# Editing a nanobody against a DUF5655 domain-containing protein

Target, a DUF5655 domain-containing protein: MTWTCPHCARRFGRRNQSHECAPALTVEEYFSTGPAFERPIFEVVREHLESLGPVVVEPVQVGVFFKRSRMFAELRPRTRWVVLSFVVPGVVSSDRVTRRMAVSSNRTYHLTRLRSPSDVDEEVRSWLTEAYLSSPV

Starting nanobody, numbered sequentially rather than by an antibody scheme: ELQLVESGGGLVQAGGSLTVSCAASGFTLDNYNMGWSRQAPGKERELVAYIKTSGSQIYEDTVKGRFTISRDNAKNTLYLQMNSLKPEDTAMYYCAREERTFPGYFYWGQGTQVTVSG

The two are predicted to dock like this:
Amino acid sequence: MTWTCPHCARRFGRRNQSHECAPALTVEEYFSTGPAFERPIFEVVREHLESLGPVVVEPVQVGVFFKRSRMFAELRPRTRWVVLSFVVPGVVSSDRVTRRMAVSSNRTYHLTRLRSPSDVDEEVRSWLTEAYLSSPV
Amino acid sequence: ELQLVESGGGLVQAGGSLTVSCAASGFTLDNYNMGWSRQAPGKERELVAYIKTSGSQIYEDTVKGRFTISRDNAKNTLYLQMNSLKPEDTAMYYCAREERTFPGYFYWGQGTQVTVSG
């Protein structure tokens, strides 16, 4: 189930979901500020996800969400790297995962650090593919 | 020469079953994450089944429980067994190889048409 806010036109998985109801950012507006290293990493992640099928790319003030009916991955810049968050049913045991947070019995958030576009490698791409496929339409 | 050749598509009634195949040449199939994508008329292409080099299988929600991806490494062939087919499954089905090196684009075959009537 999806809900579109009548005020800001953002989509969410629950009707009347609480959110900061601000005007939508375009990708160009989001990247008009922030650290220069962020965009090349974002582009590689976006290109991979778009090759898998339909995906909503939703910039917010603090980063970029990737959504189907709801968010399954997020990029958030820090001082020296971009944090990738992704949601998969199981637990990813790689040393590259810096934090794990169970959301439900079959969904766990995982965080990893991306310092350059080449960090979006075969392993990270397979995590993103799994997150995409396991996310509800 | 690297090739992915899909076959086995056709017309099937709703509720029926069909297996599509992908013969791979020019590379060893089990060295790559592989998948099946589909594209229905007027829609974007979408990955529906994915098999990792480890053998782990991941399915898109709308096909989970009905579709099974598998591979026969001796024949260098990828399969998609499709059961309980629905009209919504009507699409061109493409074999997909995920590139291992940066930037990791998929390589696609020419596709095989699956049409589910009724």

Every structure here is a prediction, and every binding outcome is inferred from those structures, with nothing measured.

## Mutant 1: E98->Y and R100->Q

E98->Y and R100->Q, both in the nanobody's CDR3 loop, rank worse than the start, which remains the current lead. Before the edits, E98 grazes the target's H48, R125 and T129, while R100 rests against target E122 and makes a backbone hydrogen bond to R125. The mutant has no reliable pose, so the loss could come from the bulky ring, the removed charges or both.

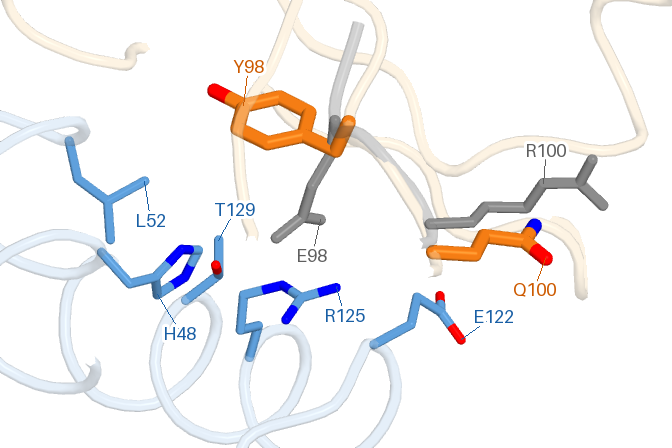
E98->Y and R100->Q, with old side chains in gray, new ones in orange, and target residues H48, L52, E122, R125 and T129 in blue. Here and below, any dashes link polar atoms that lie close in one sampled model; some don't hold up in repeat predictions, and the text doesn't count them.

## Mutant 2: E99->M and F102->I

With E99->M and F102->I in CDR3, predicted binding is reduced, and neither edit is kept. In the current lead, E99 makes a backbone hydrogen bond to target R125, and the F102 ring lies against target V44, P117 and S118. Isoleucine is also hydrophobic, but it branches close to the backbone and may restrict the loop. The mutant cannot be placed with confidence, leaving the cause open.

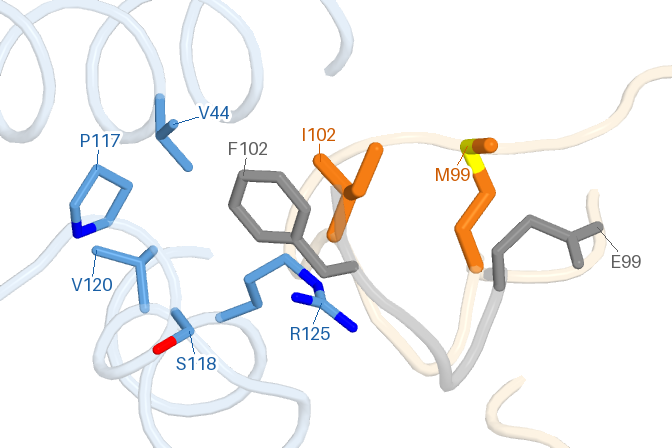
E99->M and F102->I, overlaid on the earlier pose, near target V44, P117, S118 and R125.

## Mutant 3: T101->R and G104->D

The CDR3 pair T101->R and G104->D is predicted to be damaging and is dropped. Both original residues only brush target R125, and no dependable pose emerges once they change. An arginine might be repelled by R125, or the loop might need glycine's backbone freedom at 104.

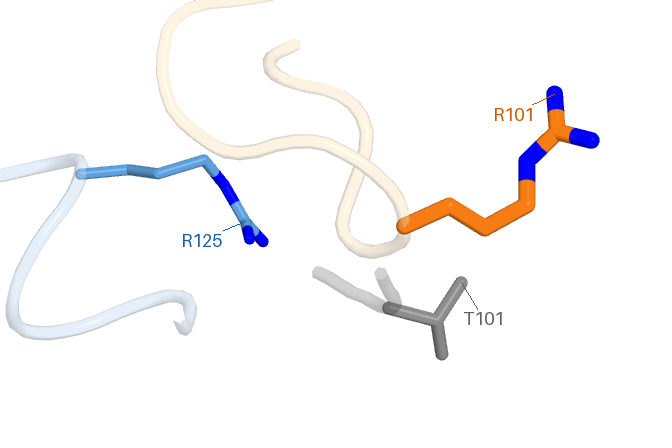
T101->R, overlaid on the earlier pose, beside target R125.

## Mutant 4: E98->V and F106->N

E98->V with F106->N is less likely to bind, by the model, so the current lead stands. These CDR3 edits remove a carboxylate near target H48, R125 and T129, along with a ring that sits against target L52. Polar asparagine is plausibly a poor partner for leucine, though an uncertain pose and a second edit prevent a firm conclusion.

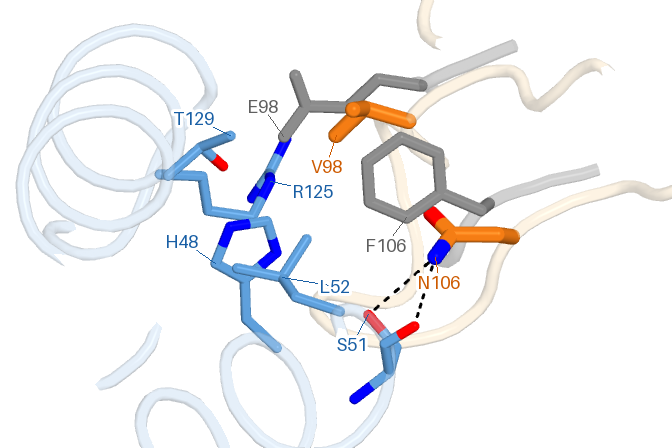
E98->V and F106->N with target H48, S51, L52, R125 and T129.

## Mutant 5: R100->Y and T101->G

Combining R100->Y and T101->G in CDR3 ranks worse, and the pair is set aside. Tyrosine removes the positive charge next to target E122, while glycine removes a side chain near target R125 and may loosen the loop. The prediction is too uncertain to show what replaces those contacts.

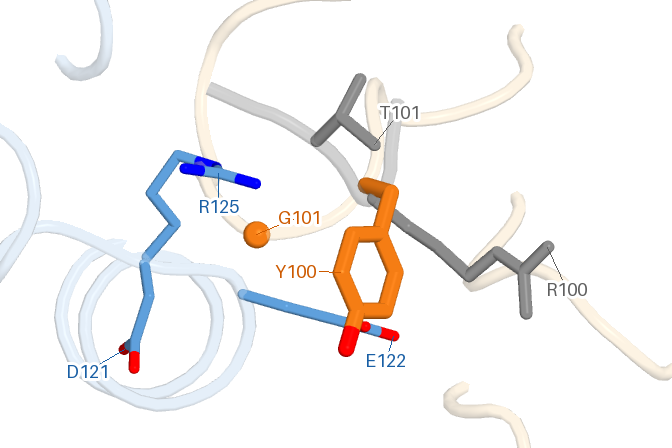
R100->Y and T101->G, overlaid on the earlier pose, near target D121, E122 and R125.

## Mutant 6: R100->F and T101->G

R100->F with T101->G reduces predicted binding, leaving the start as the current lead. Again a neutral ring replaces the arginine beside target E122, and again there is no trustworthy pose. Tyrosine's hydroxyl therefore seems unlikely to explain mutant 5, but neither mutant separates the ring from the glycine.

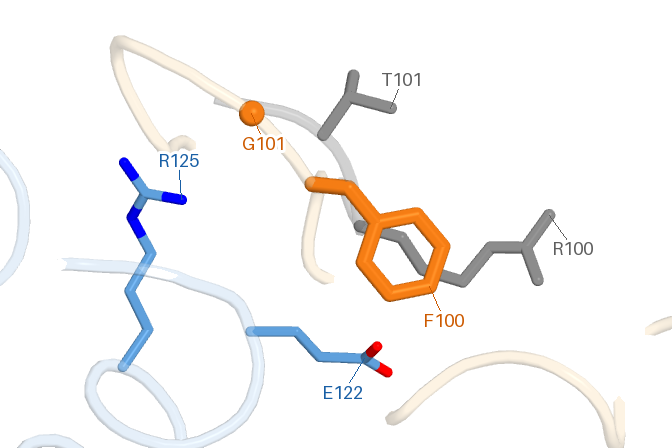
R100->F and T101->G beside target E122 and R125.

## Mutant 7: R100->Y and F102->G

R100->Y with F102->G ranks far better and becomes the current lead. Y100 still leans on target E122, though without the backbone hydrogen bond to R125. G102 gives up the ring's contacts with target V44, P117 and S118 and only skims R125. Elsewhere, binder Y50 now meets target S126, and binder E98 settles against target H48.

Removing a large side chain may let CDR3 adopt a shape that seats the rest of the interface better. R100->Y also appears in the worse-ranked mutant 5, which points toward the glycine, but neither edit is tested alone.

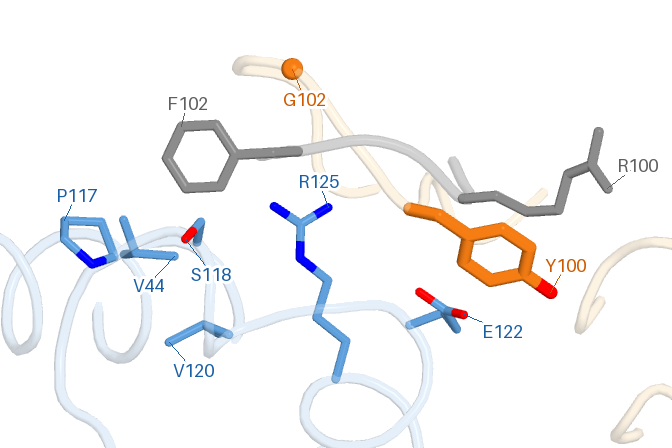
R100->Y and F102->G with target V44, P117, S118, E122 and R125.

## Mutant 8: Y105->D

Y105->D, in CDR3, is predicted to be severely damaging and is discarded. The tyrosine lies against target E47, whereas the aspartate mutant has no convincing pose. Repulsion is a likely reason, since the edit puts a negative charge close to a glutamate.

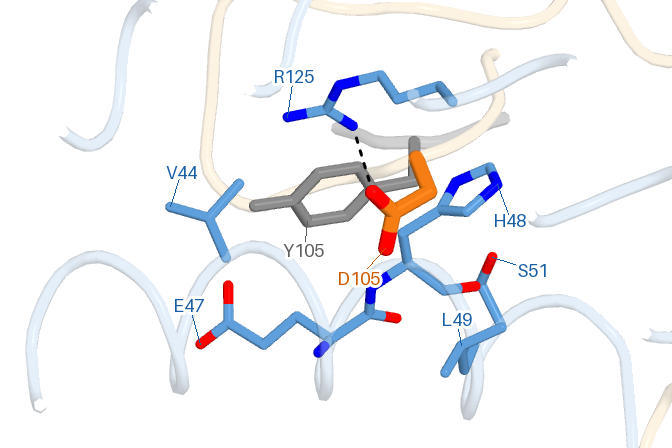
Y105->D among target V44, E47, H48, S51 and R125.

## Mutant 9: Y105->S

With Y105->S, predicted binding is improved, and this mutant becomes the current lead. Serine trades the ring's contact with target E47 for close contact and a hydrogen bond with target H48. Binder Y50 also shifts from simply touching target S126 to hydrogen bonding with it.

Both serine and aspartate remove the ring, so its loss alone cannot explain mutant 8. A small, neutral side chain seems to suit this spot, reaching H48 without repelling E47.

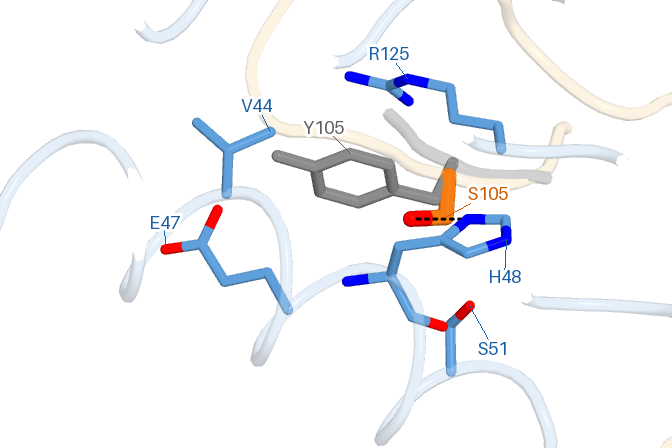
Y105->S among target V44, E47, H48, S51 and R125.

## Mutant 10: I58->V

I58->V, in CDR2, leaves predicted binding essentially unchanged, and the current lead keeps isoleucine. Either side chain nestles against target E130 and L133, suggesting that isoleucine's extra carbon adds little.

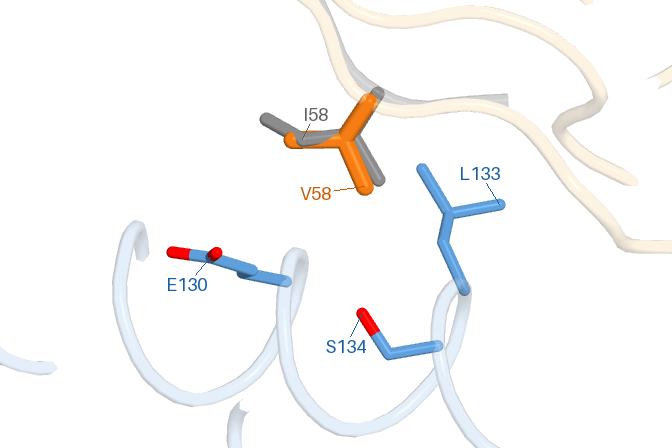
I58->V beside target E130, L133 and S134.

## Mutant 11: D30->S and Y100->R

Together, D30->S and Y100->R are predicted to be advantageous, and both pass into the current lead. Position 30, in CDR1, has no lasting contact with the target before or after. At 100, tyrosine merely rests on target E122, while the restored arginine adds a salt bridge and a hydrogen bond between the two backbones.

Charge pairing is an appealing explanation, but D30->S also makes the nanobody less negative, and its share cannot be separated out.

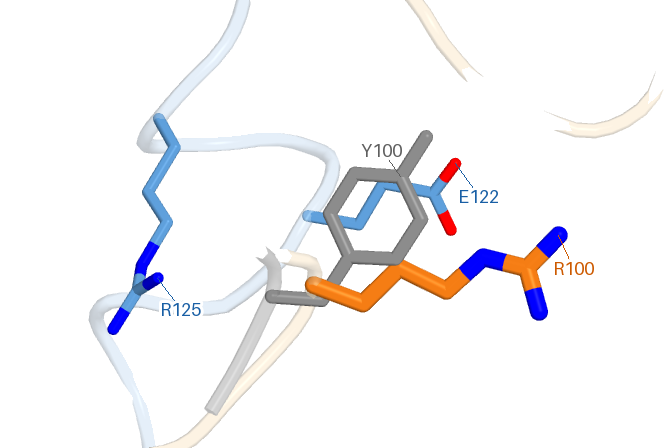
Y100->R beside target E122 and R125.

## Mutant 12: E98->L

E98->L makes the nanobody far less likely to bind, by the model, so glutamate stays. In the current lead, this CDR3 residue hydrogen bonds to target H48 and T129 and fits against H48 and R125. Leucine's side chain cannot make those bonds and scarcely reaches H48 and T129.

The changes spread. Binder Y50 loses its hydrogen bond to target S126, binder E99 its backbone bond to target R125, and binder R100 its close fit against target E122, although binder T101 gains contact with R125. E98 appears to anchor a wider polar network.

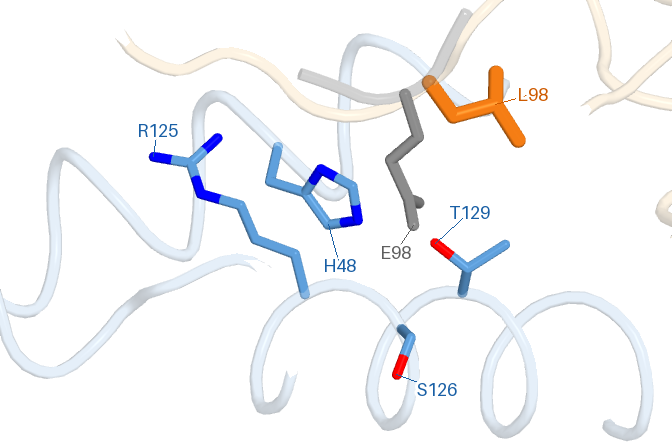
E98->L among target H48, R125, S126 and T129.

## Mutant 13: Y50->L and S105->I

Y50->L in CDR2 with S105->I in CDR3 ranks far worse and is not kept. Y50 hydrogen bonds to target S126 and covers T129 and L133, while S105 hydrogen bonds to target H48. The edits remove both hydroxyls, and isoleucine may crowd the space by H48. The mutant's placement is unreliable, and either edit could be responsible.

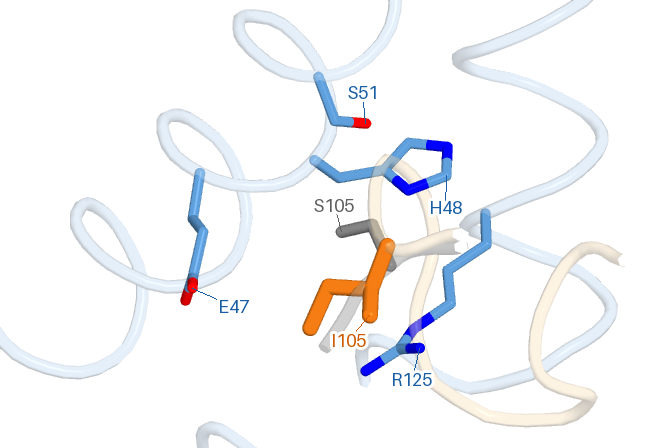
S105->I, overlaid on the earlier pose, near target E47, H48, S51 and R125.

## Mutant 14: I58->V and T101->G

I58->V with T101->G is predicted to be tolerated, ranking about level with the current lead without replacing it. V58 keeps the contacts with target E130 and L133, and position 101 only grazes target R125 either way. Binder W108 picks up a contact with target S51. In this version of the loop, the threonine side chain seems dispensable.

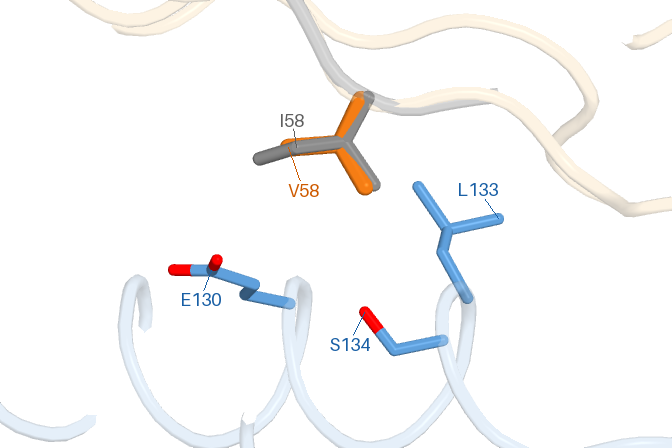
I58->V with target E130, L133 and S134.

## Mutant 15: K52->N and R100->H

For K52->N with R100->H, predicted binding is reduced, and the current lead is retained. In CDR2, K52 forms a salt bridge with target E130, whereas the shorter, neutral asparagine has no consistent partner. H100 stays against target E122 and keeps the backbone hydrogen bond, but loses the salt bridge. Binder Y50's hydrogen bond to target S126 also disappears. Poorer charge pairing probably contributes, though the cost cannot be assigned to one edit.

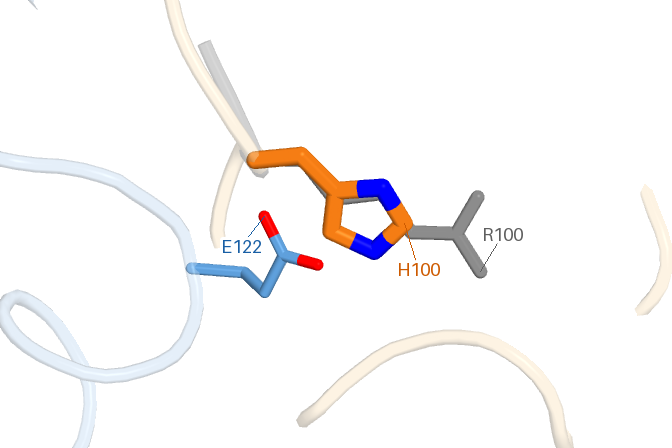
R100->H beside target E122.

## Mutant 16: R100->P and S105->G

R100->P with S105->G ranks about the same, so the current lead does not change. Proline loses the salt bridge but still sits against target E122 and bonds to its backbone, presumably through proline's carbonyl oxygen. G105 uses its own backbone to hydrogen bond to target H48. Binder W108 gains contact with target S51, while binder G104 loses a backbone bond to target R125.

The E122 salt bridge thus looks replaceable, at least in this pairing. Proline's rigidity may compensate by steadying CDR3.

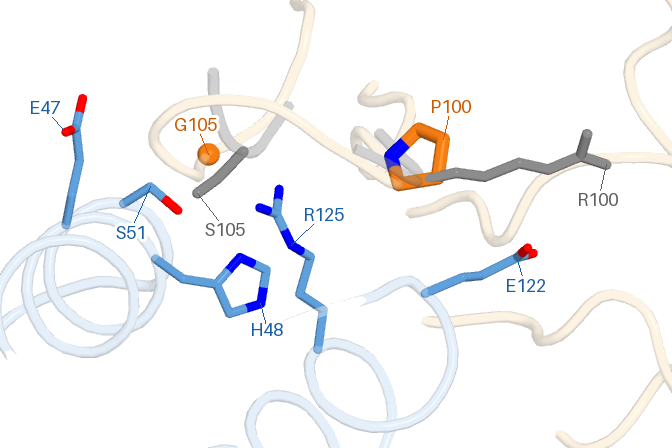
R100->P and S105->G with target E47, H48, S51, E122 and R125.

## The final design: D30->S, F102->G and Y105->S

The overall best is mutant 11, which ranks far better than the start and has a confidently predicted interface. It carries D30->S, F102->G and Y105->S, with position 100 back at its original arginine.

Final sequence: ELQLVESGGGLVQAGGSLTVSCAASGFTLSNYNMGWSRQAPGKERELVAYIKTSGSQIYEDTVKGRFTISRDNAKNTLYLQMNSLKPEDTAMYYCAREERTGPGSFYWGQGTQVTVSG

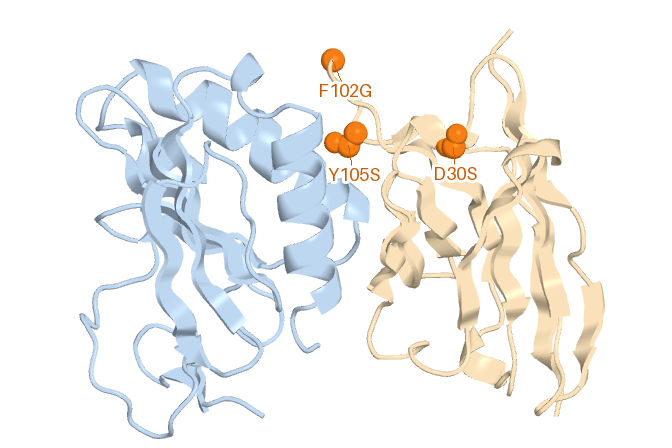
The whole final complex, with the target in pale blue, the nanobody in pale orange, and side chains that differ from the start as orange spheres.

## What this target wants from a binder

The predictions favor a CDR3 that makes close polar contacts with the target's helices around H48, E122, R125 and T129. The clearest preference is for glutamate at binder position 98, which links target H48 and T129. Position 105 suits a small, neutral residue that can hydrogen bond to H48: serine is favored, and glycine is tolerated alongside proline at 100.

Backbone contacts appear important too. Binder E99, G102 and G104 all make backbone hydrogen bonds to target R125, and the glycines probably help the loop fit. Arginine at 100 complements target E122, although its charge does not look essential.

Around that core, the favored design places Y50 against target S126, T129 and L133, K52 opposite target E130, and F106 against target H48 and L52. Those binder positions change only in paired edits, so their individual importance is less certain. The framework contacts go untested: binder E44 meets target P54, binder L47 lies against target L52 and L133, and binder E60 forms a salt bridge with target R68. There is room for valine at 58 and, in the final loop, glycine at 101.

The predictions argue most directly against leucine at 98 and aspartate at 105. Paired edits also suggest avoiding a bulky residue at 102 or 105, and any replacement that strips out the hydrogen bond of Y50, the charge of K52, the flexibility of G104 or the hydrophobic ring of F106.